Mutational analysis of a minibinder against a SnoaL-like polyketide cyclase family protein

The site on this Mycobacteriales protein posed the problem of gripping a surface made largely of loops, where prolines and other nonpolar side chains lay among exposed backbone groups and scattered charges. All structures and binding effects were predicted by computation, and none was measured experimentally.

Target sequence: MSSTTAHLANYPARYFAAWNQRDIDVALAVIADDIEWIDPSLPEPLTDRAGAKWFFESAWAAFPDIVFEPVGQPLVDERLGRVAHEWVMRGNYTGSGFPPGVEPTGNRFELGGCDVWNVDASGRAVRVRAFYDAGDFVRQLGLA

Starting binder, 69 residues: MTLREYFRERLEEIIRRARKLGNKELEERAKRAKRKLERPSSRYEWAAFAISIAKEVKKLKSELEEEEA

The two are predicted to dock like this:
Amino acid sequence: MSSTTAHLANYPARYFAAWNQRDIDVALAVIADDIEWIDPSLPEPLTDRAGAKWFFESAWAAFPDIVFEPVGQPLVDERLGRVAHEWVMRGNYTGSGFPPGVEPTGNRFELGGCDVWNVDASGRAVRVRAFYDAGDFVRQLGLA
Amino acid sequence: MTLREYFRERLEEIIRRARKLGNKELEERAKRAKRKLERPSSRYEWAAFAISIAKEVKKLKSELEEEEA
């Protein structure tokens, strides 16, 4: 395994650890300042560090026990500087996200998906693209 | 599928079914929700907006199904 391939293959674990530790400093350390972050629950890509910070904190506020569990091994595309990894996301909708005044349902969720990351030489994602069924997520949350 | 796409599809189906029933009030409420859904929004507005739309879609669907029964 080349050092570039090993570098890419190690990224998803760092990303999942950031989410699972719920530590904003750890999370922002795996994300580039000019990140492009595409997620099915977002109306448009996030394009900066402030957006990424907001996204992490909003998710943790709504889902204080959210965890991502990796499925299998990462899939590396060394030529394009990217890596993909399948996951299962679990948690309970017990906290208030945005907006104020919306009560959490208390519902448990469990949802499979996959992320694809482009990773720079410093080990930070310059692009995150999440793939999952947001409709299924909303149904599990009790919101549709 | 994104949340916007998900709710768009649900609202379009509600519009079609409301038309078939001849229920102009339900049709117009669903169209109004769809126009709100299609407007550009910041990430800060979206969370509030997405939840508000989800609740309206659920309510419209329930009313539609009650009439079809």

Each design was compared with the reference, meaning the best design up to that point. Mutated positions always belong to the binder.

(1) The first mutations, all in helix 3, were A to M at position 47, I to G at position 51 and A to V at position 54. The starting binder had no reliable pose from which to assign contacts. The combination was computed to be favorable and became the reference. Binder M47 rested against target W54, F98, P99 and P100, binder V54 met target V102 and L143, and binder G51 grazed target P99, P100 and V102. Larger nonpolar groups flanking a glycine probably suited this proline-rich surface.

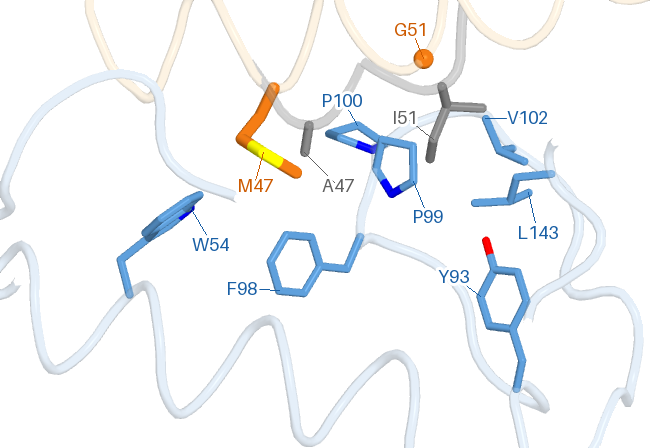
A to M at position 47 and I to G at position 51 near target W54, F98, P99 and P100, with old side chains gray, new ones orange and target residues blue. Throughout, dashed lines are the polar contacts of just the one model drawn; a bond that most other predictions lack is treated as absent in the text.

(2) This design combined L to G at position 3, Y to F at position 6 and R to K at position 43. L3 had made a backbone hydrogen bond with target P40 and touched S41 and V138; Y6 had covered target G135, V138, R139 and A144; R43 had met target L46 and W54. The predicted effect was negative, and the reference stood. No dependable pose remained. Glycine may have cost packing and helix stability, but its effect was not isolated.

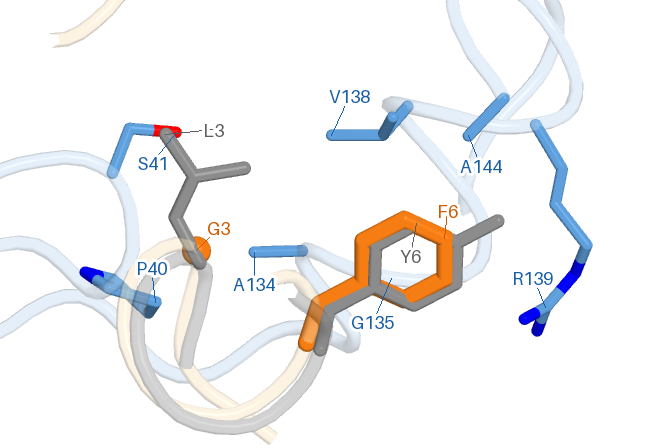
Y to F at position 6 and L to G at position 3, with target P40, S41, V138 and R139.

(3) Next came L to R at position 3, V to I at position 54 and K to E at position 58. L3 had lain against target P40, S41 and V138, and V54 against target V102 and L143, while K58 had touched target L143 and hydrogen-bonded to the G142 backbone. The design was predicted to bind far worse and was discarded. Its placement was uncertain, so contacts could not explain the loss.

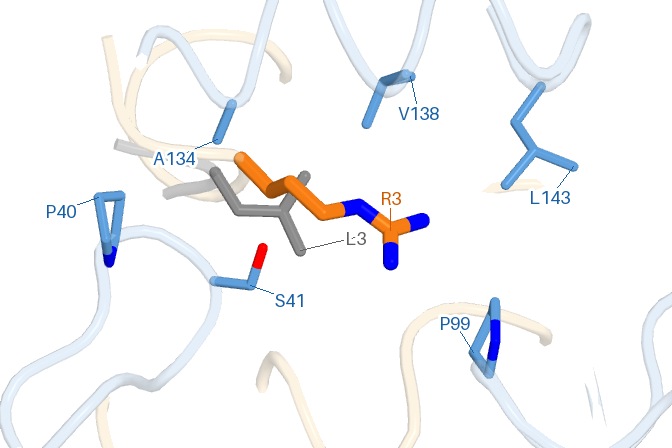
L to R at position 3, laid onto the earlier design's pose beside target P40, S41 and V138.

(4) K to R at position 58 replaced the lysine that engaged target G142 and L143. The mutation was expected to help and was retained. Arginine hydrogen-bonded to the backbones of both residues, plausibly because its guanidinium group offered more donors. Binder Y6 also exchanged packing on target A144 for a backbone hydrogen bond.

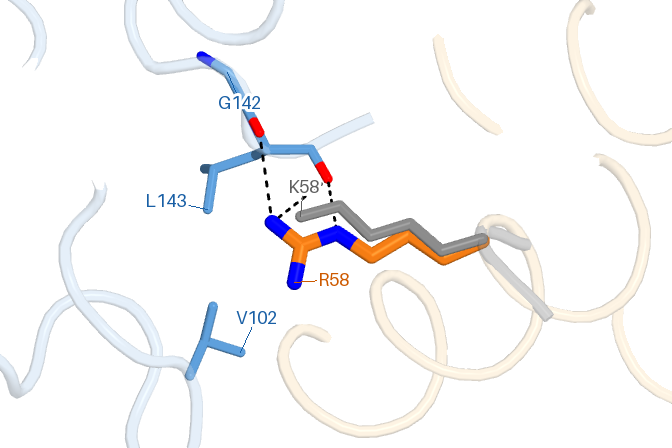
K to R at position 58, with target V102, G142 and L143.

(5) The mutations were Y to F at position 6, R to P at position 43 and W to F at position 46. Y6 had covered target G135, V138 and R139 and bonded to A144; R43 had touched target L46, G51 and W54; W46 had met target P43 and bonded to the S41 backbone. Together they were predicted to stabilize the complex, and all were kept. Binder F6 packed on all four of the tyrosine's partners, binder P43 on target E44 and L46, and binder F46 on target P43. Nonpolar fit, or proline ordering the start of helix 3, may have outweighed the lost hydrogen bonds.

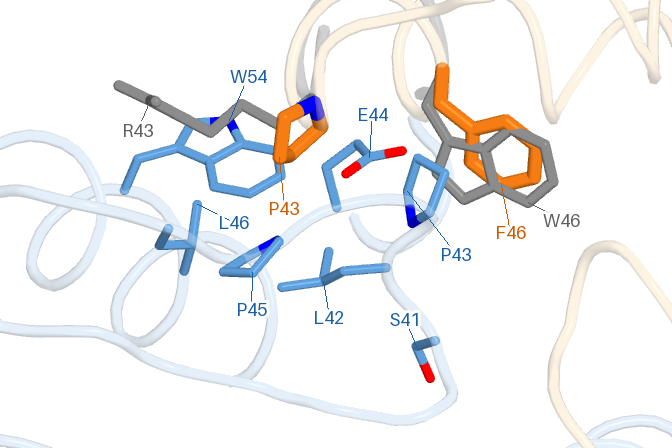
R to P at position 43 and W to F at position 46, with target S41, P43, E44, L46 and W54.

(6) S to M at position 42 altered a loop residue that only brushed target P43. It was computed to be strongly unfavorable and was dropped. Methionine found no lasting partner, and binder residues 43, 44 and 50 each lost a contact. Serine may have capped helix 3, which methionine's side chain could not do.

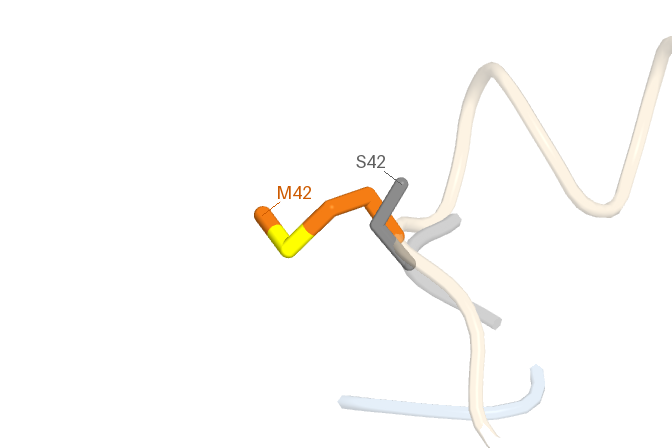
S to M at position 42, with no target residue near enough to be drawn.

(7) Y to H at position 44 accompanied M to A at position 47. Y44 had touched target W54 and bonded to the target G51 backbone, and M47 had covered target W54, F98 and P99. The pair was expected to hurt and was not kept. Histidine hydrogen-bonded to target W54, but alanine no longer reached P99. Reduced nonpolar coverage was one possible cause.

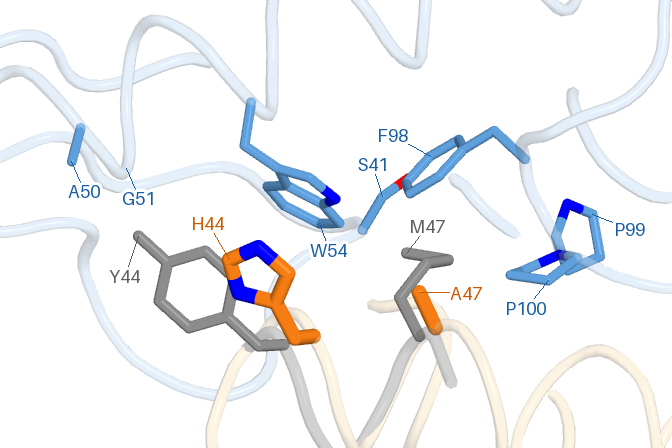
M to A at position 47 and Y to H at position 44, with target G51, W54, F98 and P99.

(8) This design carried F to W at position 46, M to A at position 47 and G to F at position 51. F46 had rested on target P43, M47 on target W54, F98 and P99, and G51 had skimmed target P99, P100 and V102. The predicted effect was strongly negative, leaving the reference unchanged. Tryptophan regained its bond to target S41, alanine touched only target F98 and P100, and phenylalanine met target G101 and V102. Bulk at position 51 may have displaced the helix, since binder K55 lost its bond to target G101.

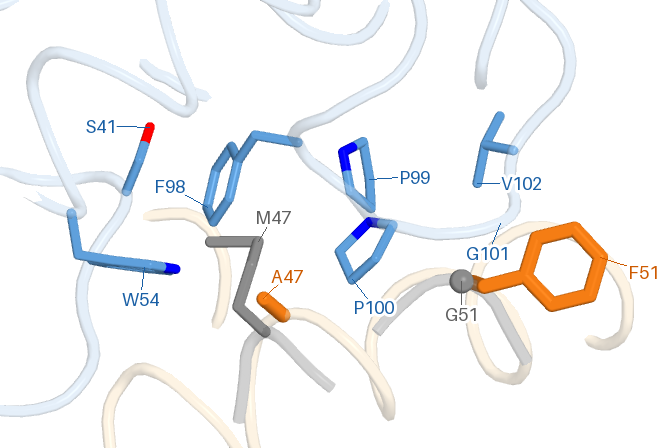
M to A at position 47 and G to F at position 51, with target W54, F98, P100, G101 and V102.

(9) A to I at position 50 enlarged a residue lying on target P99. The resulting design was predicted to bind better and became the reference. Isoleucine kept the same partner, presumably covering more of its ring. Binder M47 regained target P100, while binder R58 stopped packing on target L143.

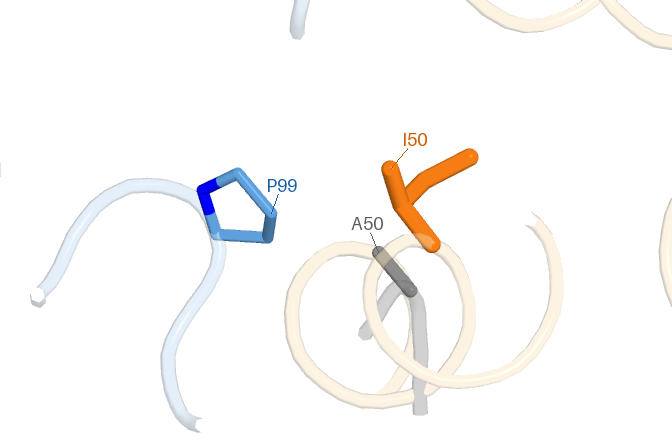
A to I at position 50, with target P99.

(10) R to E at position 10 was paired with R to E at position 58. R10 had sat close to the like-charged target R139, and R58 had bonded to the target G142 backbone. The pair was computed to be favorable and was carried forward. Binder E10 lightly touched target A144, and binder E58 had no persistent contact. Relief of repulsion from R139 was the likeliest reason, although neither mutation was tested alone.

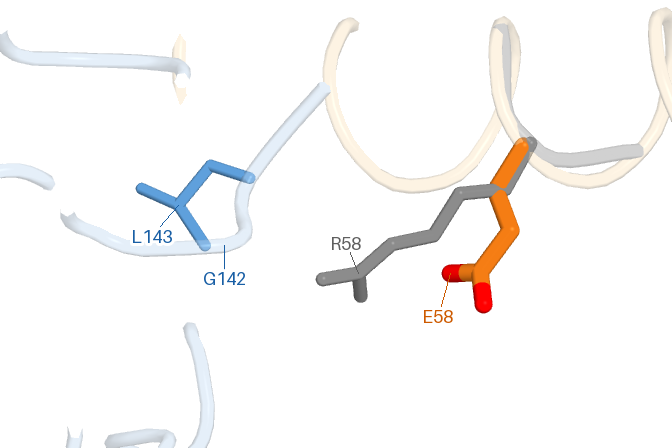
R to E at position 58, with target G142 and L143.

(11) The mutations were L to Y at position 3 and K to L at position 55. L3 had engaged target P40 and S41, and K55 had bonded to the target G101 backbone. The predicted effect was roughly neutral, and the reference stood. Tyrosine added packing on target A134, F137 and V138, whereas leucine gave up the hydrogen bond. Gain and loss may have cancelled.

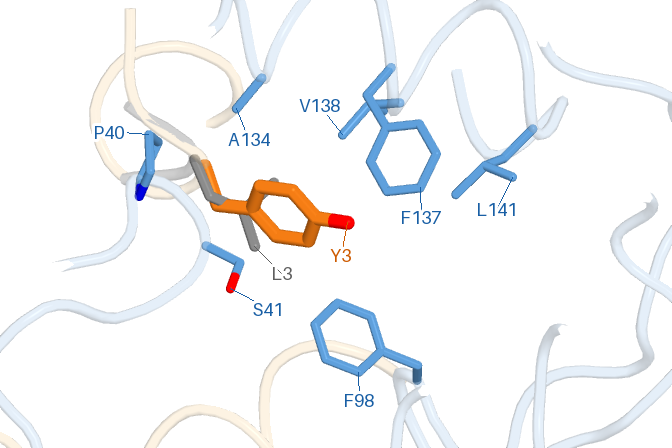
L to Y at position 3, with target P40, S41, A134, F137 and V138.

(12) A to E at position 48 changed a residue in marginal contact with target P100. It was expected to make little difference and was not adopted here. Glutamate packed on P100, apparently without benefit, perhaps because proline offered its charge no partner.

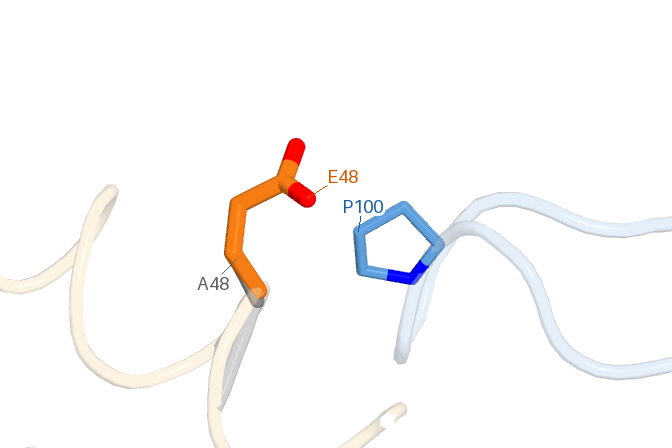
A to E at position 48, with target P100.

(13) Y to P at position 44 was combined with A to E at position 48. Y44 had rested on target W54, and A48 had grazed target P100. The pair was predicted to stabilize the complex and formed the new reference. Both positions kept these contacts, while binder P43 gained target P43 and binder V54 gained target V102. Because glutamate alone had been neutral, proline probably supplied the benefit, possibly by stiffening the helix's first turn.

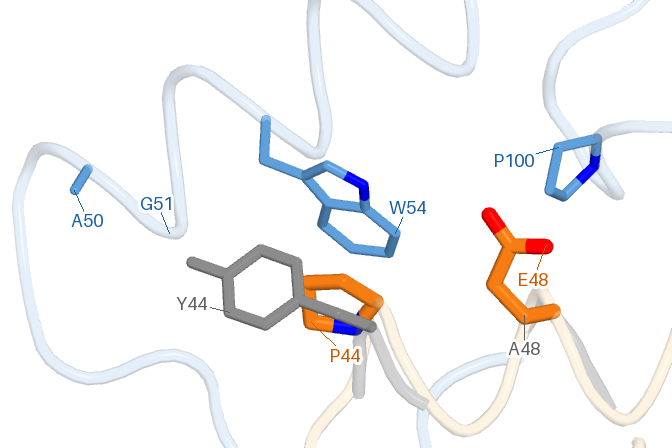
Y to P at position 44 and A to E at position 48, with target W54 and P100.

(14) F to L at position 7 came with P to R at position 43. F7 had touched target V138, and binder P43 had nestled against target P43, E44, L46 and W54. The mutations were expected to hurt greatly and were discarded. Leucine made no stable contact, arginine kept only target L46 and W54, and binder P44 lost target W54. Both ends of the interface appeared to loosen.

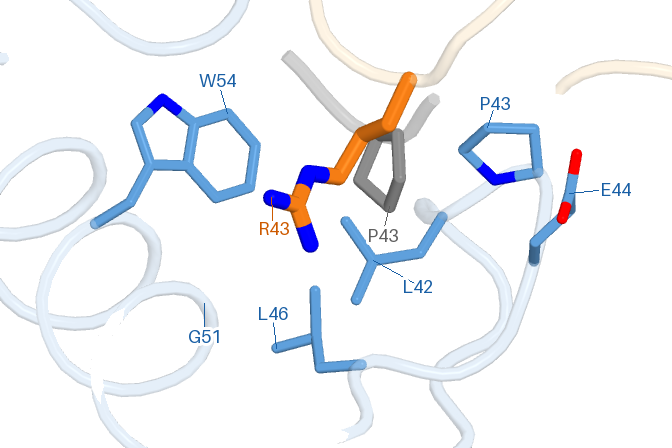
P to R at position 43, with target P43, E44, L46 and W54.

(15) Helix 1 received L to F at position 3, F to M at position 6 and F to L at position 7. L3 had engaged target P40 and S41, F6 had covered target G135, V138, R139 and A144, and F7 had met target V138. The design was predicted to bind much worse and was set aside. Binder F3 reached target V138, but methionine lost target R139 and leucine again lacked a steady partner. The original rings probably filled this patch better.

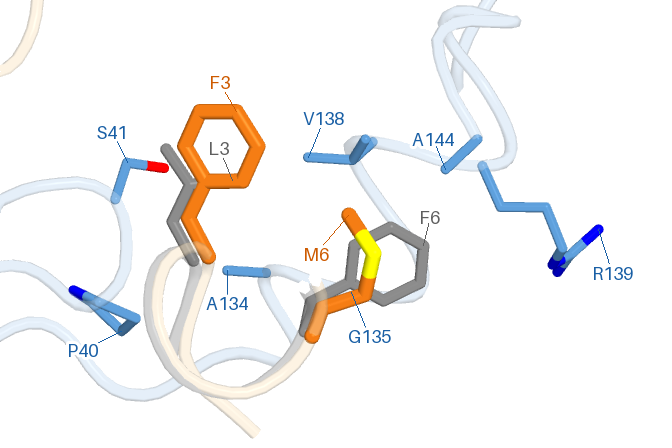
F to M at position 6 and L to F at position 3, with target P40, G135, V138 and R139.

(16) F to L at position 6 was paired with I to Q at position 50. F6 had spanned target G135, V138, R139 and A144, and I50 had lain on target P99. The pair was computed to be highly unfavorable, so the reference remained. Leucine missed target R139, and binder F7 lost target V138. Glutamine still touched P99, though its polar amide may have suited that ring poorly.

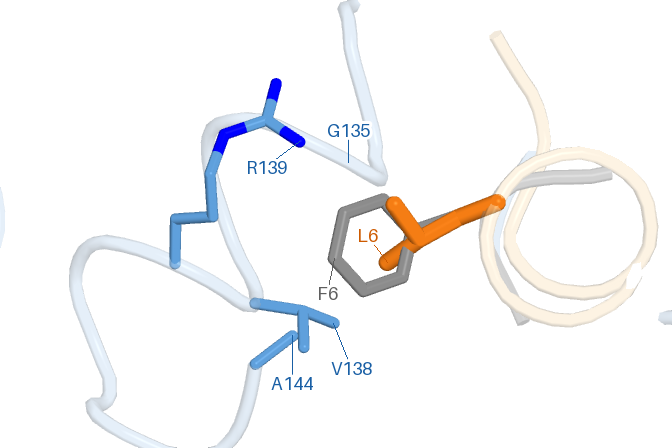
F to L at position 6, with target G135, V138, R139 and A144.

(17) The mutations were M to Y at position 1, F to L at position 6 and F to M at position 46. M1 had touched target G135 and made a backbone hydrogen bond with A134, F6 had covered target G135, V138, R139 and A144, and F46 had met target P43. The set was predicted to destabilize the complex severely and was not retained. Tyrosine made only glancing contacts, leucine lost target R139 and A144, and methionine kept target P43. A new salt bridge from binder R4 to target E44 seemingly could not offset the weaker packing.

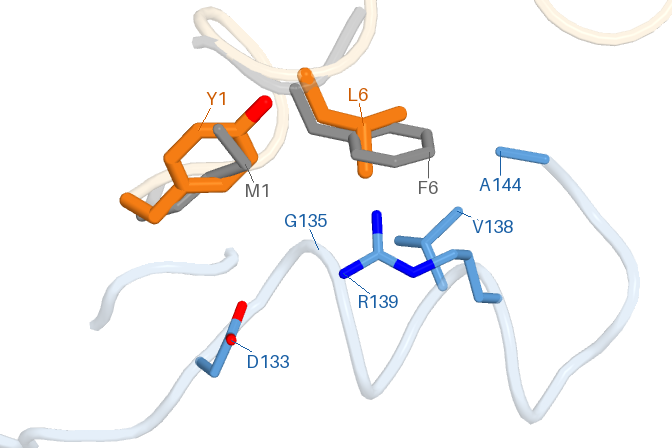
F to L at position 6 and M to Y at position 1, with target D133, G135, V138 and R139.

Design 13 was the best overall. It was predicted to bind far better than the starting binder, with a confidently modelled interface.

Final binder: MTLREFFREELEEIIRRARKLGNKELEERAKRAKRKLERPSSPPEFMEFIGSIVKEVEKLKSELEEEEA

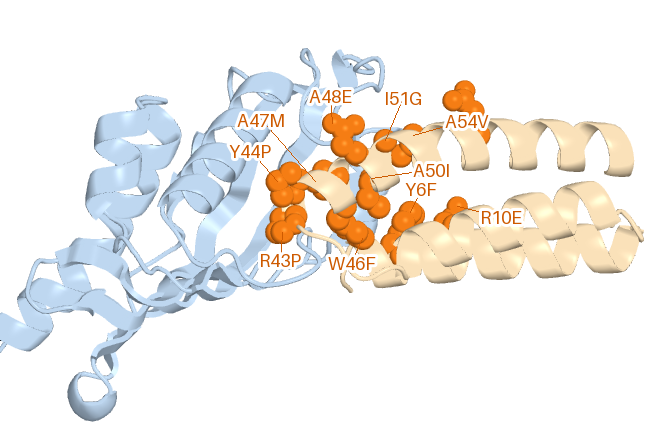
The final complex, with the target pale blue, the binder pale orange and side chains that differ from the start as orange spheres.

The predictions favored a mostly nonpolar interface built on two binder helices. Ahead of and within helix 1, M1 and L3 made backbone hydrogen bonds with target A134 and P40, and phenylalanines at positions 6 and 7 covered the patch around target V138. Helix 3 did best with serine just before it, prolines at 43 and 44 against target W54, and phenylalanine at 46 on target P43. Further along, the favored pattern was methionine at 47, isoleucine at 50 and valine at 54, spanning target W54, F98, P99, V102 and L143. Glycine at 51 left room for the target loop, and lysine at 55 bonded to its backbone.

The predictions argued against methionine at 42 and, less firmly because these were tested only in combinations, against nonaromatic residues at 6 and 7, alanine at 47, bulk at 51, a polar residue at 50 and positive charge near target R139. Additional contacts alone did not reliably improve predicted binding.